Substitutions in a minibinder against a Bacteroidales dUTP diphosphatase

A phenylalanine in a loop, next to a proline, is the landmark of this site on a Bacteroidales dUTP diphosphatase, the enzyme that hydrolyses dUTP. The binder is a 66-residue helical protein. Nothing here is measured at the bench: structures and effects on binding alike are computed.

Target sequence: MKIKLLSSGAKIPTKGSDEAAGYDLYVPKDTIIFPGRNVVPLEFAMSLDKGKHAHLRPRSGFSANGFEGHVLMAPNKFSPEPLRVDADVIQGTVDSDYRNGVGVIVYSREPRPFLITQGARIAQMVILQHSEEEIIEVEELDDTERGTGGFGSTGTH

Starting binder: MSRKERIMERIKEYAKVLAEKYGIDVEIVEKQLNDEFMFVGGLVNMSPEEKYDKAEEELDELEAEQ

A model of the two together, with the target as the first chain:
Amino acid sequence: MKIKLLSSGAKIPTKGSDEAAGYDLYVPKDTIIFPGRNVVPLEFAMSLDKGKHAHLRPRSGFSANGFEGHVLMAPNKFSPEPLRVDADVIQGTVDSDYRNGVGVIVYSREPRPFLITQGARIAQMVILQHSEEEIIEVEELDDTERGTGGFGSTGTH
Amino acid sequence: MSRKERIMERIKEYAKVLAEKYGIDVEIVEKQLNDEFMFVGGLVNMSPEEKYDKAEEELDELEAEQ
Repeated sequence: MKIKLLSSGAKIPTKGSDEAAGYDLYVPKDTIIFPGRNVVPLEFAMSLDKGKHAHLRPRSGFSANGFEGHVLMAPNKFSPEPLRVDADVIQGTVDSDYRNGVGVIVYSREPRPFLITQGARIAQMVILQHSEEEIIEVEELDDTERGTGGFGSTGTH
Repeated sequence: MSRKERIMERIKEYAKVLAEKYGIDVEIVEKQLNDEFMFVGGLVNMSPEEKYDKAEEELDELEAEQ
């Protein structure tokens, strides 16, 4: 995987530990998140080998607690400490031949804008390999052992 | 005026709307929105034309709400 930084504030993705599956992604500059959908440029570009892609996703553990950010309290005045906000990363895919800047989508249900400061971890990136399958339309599918039995519970709860 | 320049002018007007609505300096909002629209596509393979199409669609929705 090759990384090109596009600004002085951009940071190379890093693993939190040797066993981590994902790379932490950093916001390159102070960024305001407005209510609704926000695109957050990370200000780096990348290349991946053919047959691989990057999966951009929420950080581990953020699903239970959500984001933190400095909430707008008055005109041009953000909270001095980060507060918990109702926002999250919308997962995405970076194809192996994509060469533009990488960005993360944040969706916010917080009614007030909030600030994420430069260098904060905003998301993670997992590098995955994918199969390429030829799509063939058929009139019938084959039978399977699963199709001849009763319903299997998948443990959905 | 080019398609890109027309979109940038509309982004500037949208920045004024956000700045007024929330009480944030318009120059800060405008700079951030320009960065967002210029770097869009990290999660979707977009040509410049596709980025402009999306930017215009979002701006159309905003203006319709006015």

That phenylalanine is the target's F34, and the binder's L18, Y22, I24 and V29 gather around it. Substitutions always refer to the binder. Each variant is compared with the parent, the best design so far.

What does Y22→K + Q32→F do to the starting design? It is expected to reduce affinity sharply, and no reliable complex emerges. In the parent, Y22 of helix 1 rests against the target's F34, P35 and P113, while Q32 of helix 2 hydrogen-bonds to the backbone of target I32. Lysine puts a charge by a nonpolar patch and phenylalanine cannot make that bond, so either could be responsible.

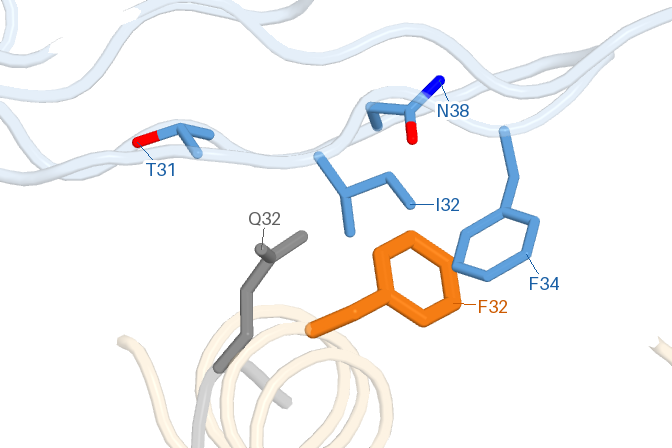
Q32→F near target T31, I32 and F34, with the old side chain gray, the new one orange and target residues blue. The close-ups each come from a single predicted structure, whose polar contacts are dashed; the text counts only contacts that most of the models share.

How does E36→A + V44→I fare? The pair is predicted to be harmless but no improvement, so the parent stays. Alanine in helix 2 still meets the target's P41, as glutamate did, and the loop isoleucine only grazes target K4, R99 and N100. Binder E58 gains a salt bridge to target R37, without evident benefit.

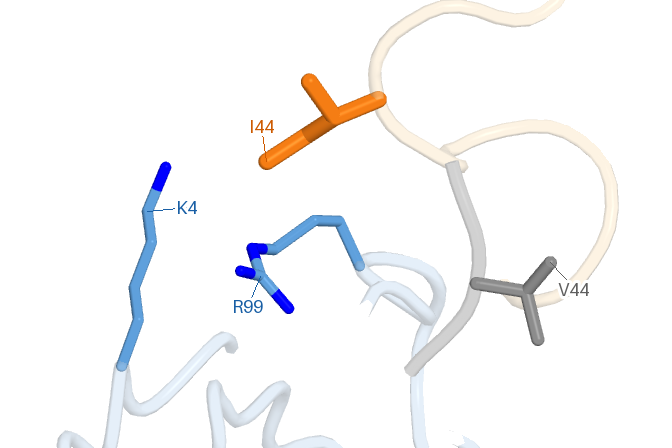
V44→I near target K4 and R99, with the old binder laid onto the new pose.

What follows from L18→I + Y22→K + Q32→G + G41→L? Predicted affinity falls steeply, and the binder's placement becomes uncertain. L18 and Y22 both lie against the target's F34, so that cluster is disturbed twice. Glycine also removes the Q32 side chain and may loosen helix 2, while leucine adds bulk near target G101.

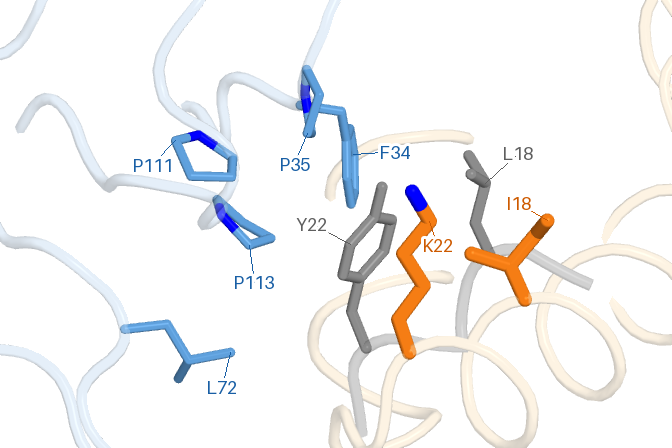
Y22→K and L18→I near target F34, P35 and P113.

What is the effect of M38→A + F39→Y + L43→Q + V44→K? This variant is expected to enhance affinity and becomes the parent. The pose shifts: where F39 of helix 2 met the target's L6 and P41, tyrosine lies across V39, P41, G101, V102 and G103. Glycines leave the backbone exposed, which suits a flat ring with a polar tip.

In the following loop, Q43 reaches target V94 and Y98 and hydrogen-bonds to the G103 backbone, whereas leucine had no lasting contact. Binder N45 also engages target D97 and Y98. A38 and K44 touch little or nothing, so positions 39 and 43 are the likelier contributors, though neither is isolated.

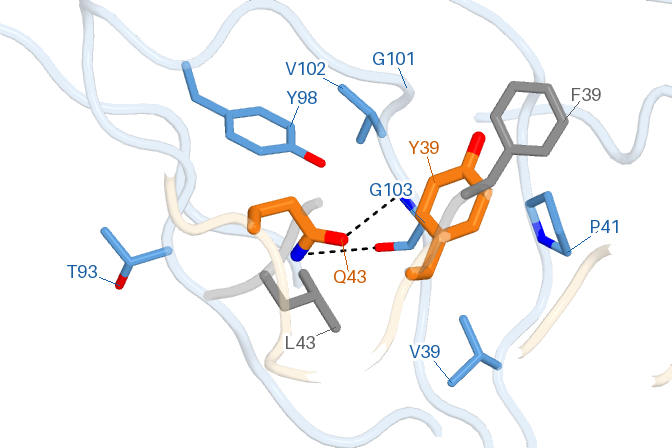
F39→Y and L43→Q near target V39, P41, Y98 and G103.

What about I24→T + I28→L + D35→L + Y39→T? The set is predicted to be very harmful, leaving no trustworthy pose. The parent's loop residue I24 nestles among target I32, F34, L72 and P113, a greasy pocket that threonine probably fills poorly. The variant also gives up the Y39 ring and the salt bridge from D35 to target K29. I28 is peripheral.

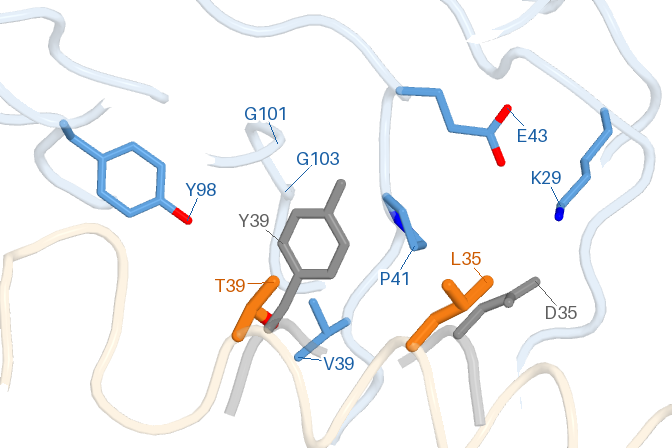
Y39→T and D35→L near target K29, V39, P41 and G103.

Where does I24→E + K31→I + Q43→H + N45→H lead? A large loss of affinity is expected, with no dependable docking. Burying glutamate in the pocket beside target F34 is a plausible cause. The histidines also replace residues bonded to the target backbone at G103 and D97, whereas binder K31 has no stable contact to lose.

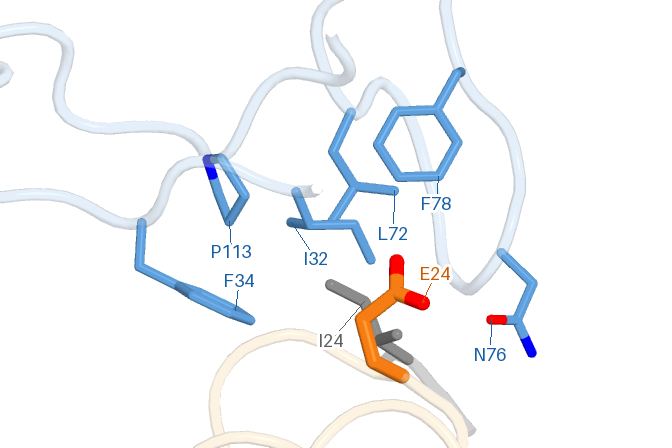
I24→E near target I32, F34, L72 and P113.

How does Y22→R + Q43→N + K51→M + E58→Q compare? It is predicted to be severely harmful, and the complex is again poorly defined. Arginine brings charge to the target's F34 and prolines, and the shorter asparagine may not reach target G103. In helix 3, K51 is marginal, but neutralizing E58 removes its salt bridge to target R37.

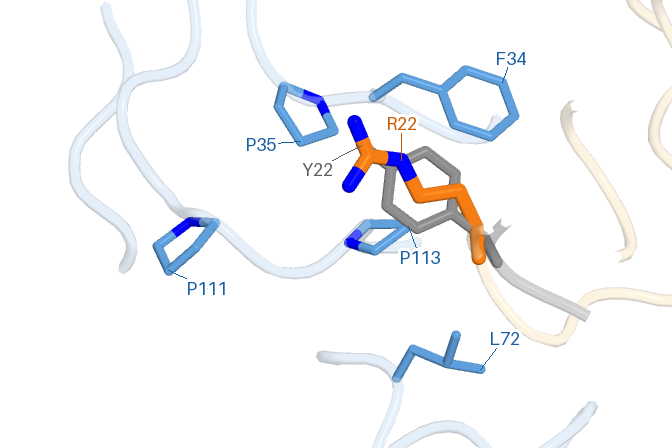
Y22→R near target F34, P35 and P113.

What happens with Q32→F + E36→N? Affinity is expected to drop greatly. Phenylalanine lies against the target's D30, T31 and I32 but forfeits the hydrogen bond to the I32 backbone. Binder I24 loses touch with target I32, and Q43 stops packing against target G103. Asparagine meets target V39 as glutamate did, so position 32 is the stronger suspect.

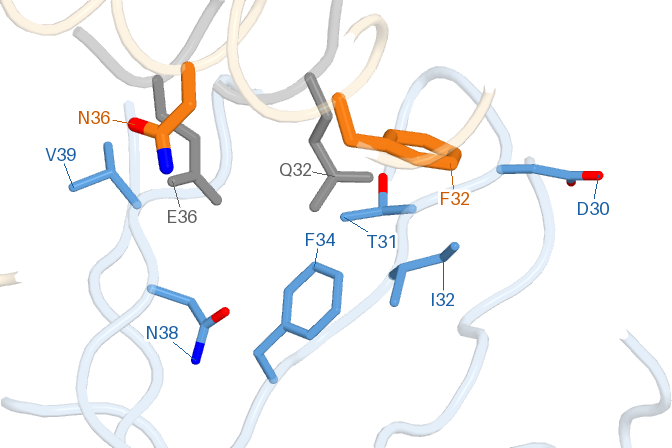
Q32→F and E36→N near target D30, T31, I32 and V39.

What does Y22→A + E58→D do? It is predicted to be harmful. Alanine only brushes the target's F34, L72 and P113, and the shorter aspartate hardly reaches target R37, although binder E61 takes over the salt bridge. Binder Y39 and Q43 also lose some packing. Both substitutions apparently leave gaps that the original side chains span.

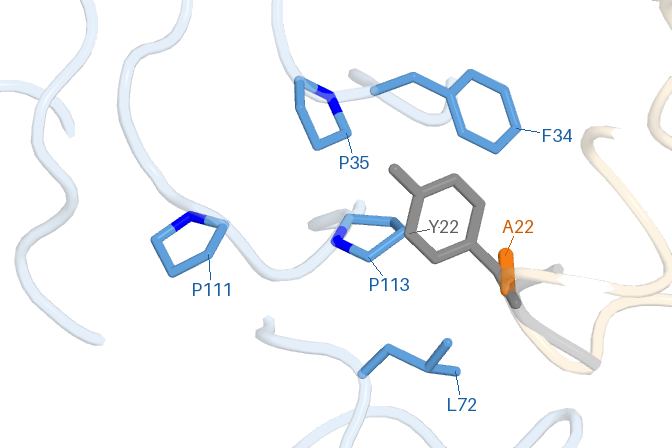
Y22→A near target F34, L72 and P113.

How does I24→P + D25→S + D35→L + E36→R turn out? It is expected to reduce affinity drastically, and no convincing pose is found. Proline constrains the loop that fills the F34 pocket, and serine replaces an aspartate hydrogen-bonded to target N76. Losing both acids in helix 2 removes the salt bridge to target K29 and makes that face more positive.

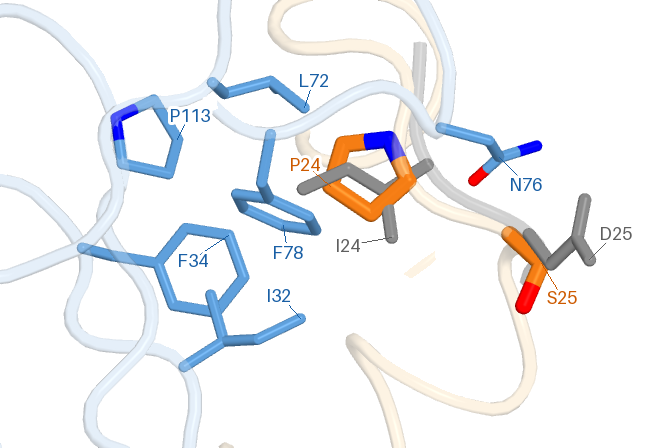
I24→P and D25→S near target I32, F34, L72 and N76.

What comes of D35→E + E36→Q + M46→L + A55→V? The combination is predicted to be helpful and is carried forward. E35 keeps the salt bridge to target K29 without aspartate's closeness to the like-charged target E43. Q36 adds a hydrogen bond to the target's V39 backbone; unlike glutamate, its amide can donate one.

Binder Y39 gains a hydrogen bond to the target's G103 backbone as Q43 lets go of it, and V40 settles against target V39. L46 and V55 make no lasting contact with the target, so the gain plausibly comes from helix 2.

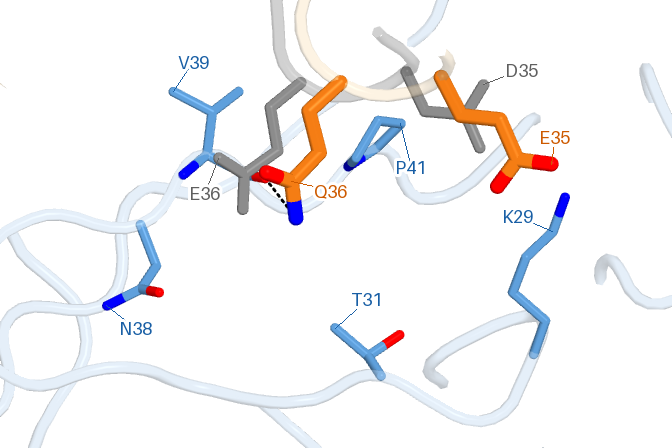
E36→Q and D35→E near target K29, V39 and P41.

What is the result of Y14→F + L62→M? It is expected to enhance affinity, making this the new parent. The substituted residues' contacts do not explain why: position 14 stays off the interface, and methionine touches target R37 less than leucine did. The effect may be indirect. In helix 3, E58 now packs against target R37, and E65 trades a hydrogen bond to the R37 backbone for one to target Y107.

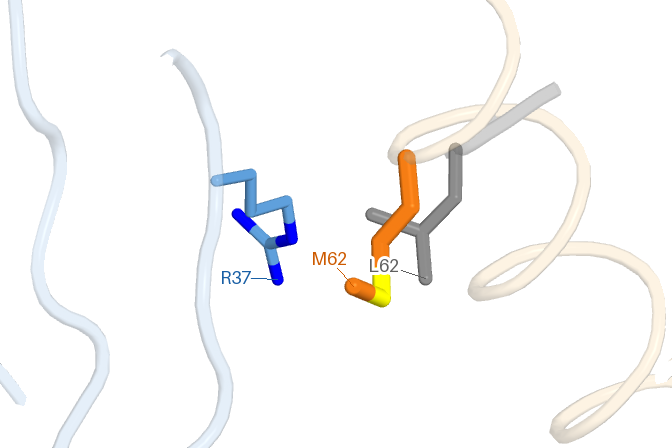
L62→M near target R37.

What about Y22→G + Q36→K + G42→R + E58→D? These are predicted to be highly harmful together, with no settled binding mode. Glycine strips the ring from the target's F34 and prolines, lysine replaces the amide bonded to target V39, and aspartate shortens the reach to target R37. Arginine adds bulk near target N100. Their shares cannot be separated.

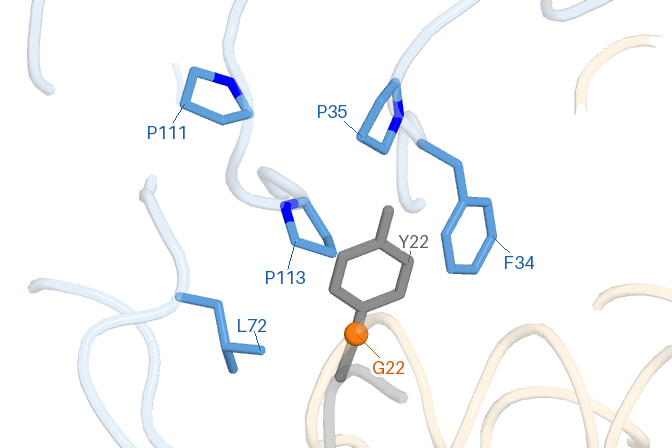
Y22→G near target F34, P35 and P113.

How does I24→P + V29→I + Y39→F + E58→H behave? Expected affinity is much lower. F39 keeps tyrosine's packing but lacks its hydrogen bonds to the target backbone at G101 and G103. H58 likewise keeps the packing but loses the salt bridge to target R37. Proline no longer reaches target F34 or P113, and binder G23 loses its backbone bond to target N76. I29 still meets F34, but retained packing does not appear to offset these losses.

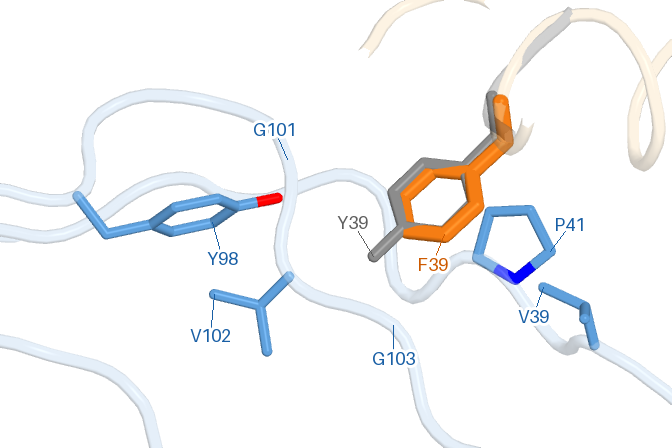
Y39→F near target V39, P41, G101 and G103.

What does D25→G + V29→A + M62→F + E65→R bring? A major reduction in affinity is predicted. G25 releases the target's N76 and A29 releases its F34, while binder I24 slips from target L72 and P113. F62 reaches target F34 and R65 still hydrogen-bonds to target Y107, but these apparently cannot compensate for the disturbed loop.

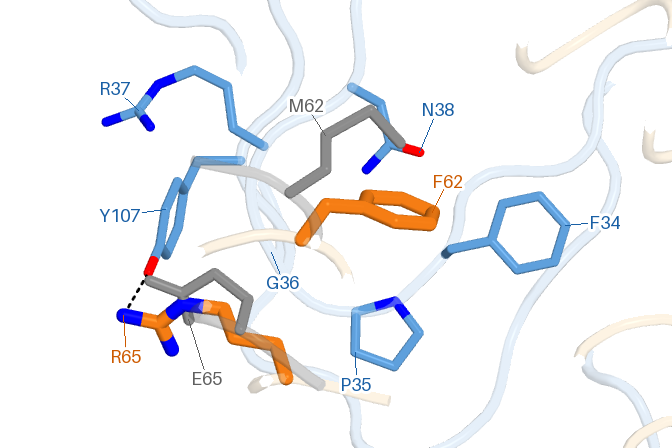
E65→R and M62→F near target F34, G36 and Y107.

How does Q32→F + L59→F fare? It is predicted to be strongly harmful. Position 59 in helix 3 stays clear of the target. F32 again adds contact with target D30 but loses the bond to the I32 backbone, and binder I24 again parts from target I32. The recurrence suggests that glutamine's polar anchor is worth more than extra surface, although Q32→F is never tested alone.

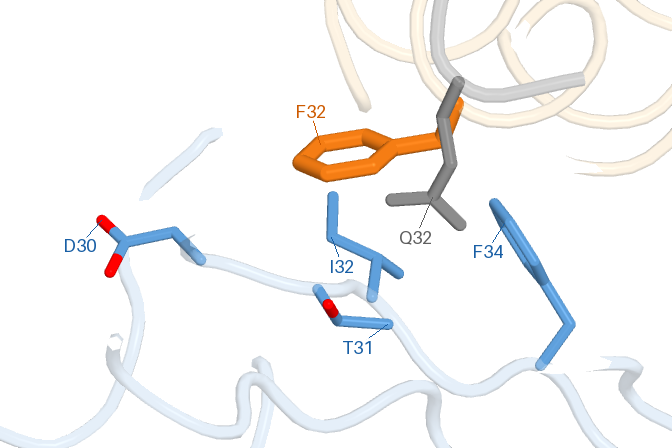
Q32→F near target D30, T31, I32 and F34.

The best design therefore carries Y14→F + D35→E + E36→Q + M38→A + F39→Y + L43→Q + V44→K + M46→L + A55→V + L62→M. It is expected to bind far better than the starting design, and its interface is modelled with confidence.

Final binder: MSRKERIMERIKEFAKVLAEKYGIDVEIVEKQLNEQFAYVGGQKNLSPEEKYDKVEEELDEMEAEQ

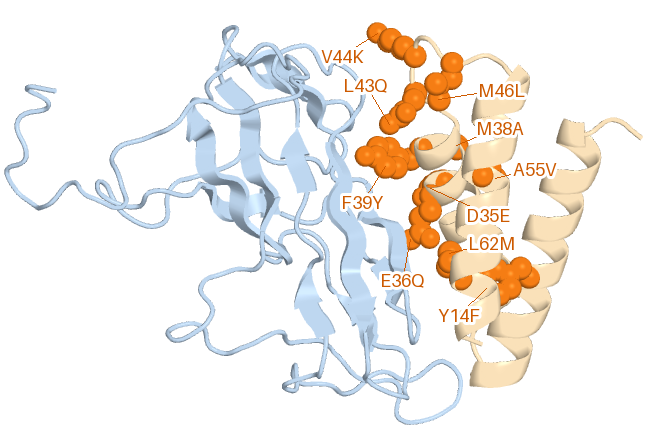
The whole final complex, with the target pale blue, the binder pale orange and side chains that differ from the start as orange spheres.

For this target, the predictions favor a nonpolar cluster around its F34, formed by binder L18, an aromatic Y22, a branched I24 and V29, with G23 and D25 holding target N76. Along helix 2, they favor side chains that hydrogen-bond to exposed target backbone: Q32 to I32, Q36 to V39, and Y39 to G101 and G103. Glutamates suit binder positions 35 and 58, opposite the target's K29 and R37, and position 65 wants a hydrogen-bonding partner for target Y107.

The predictions disfavor charged or tiny residues at binder position 22, polar residues or proline at 24, phenylalanine at 32, loss of the tyrosine at 39, and shortening or neutralizing E58. Because every variant combines substitutions, these preferences remain inferences.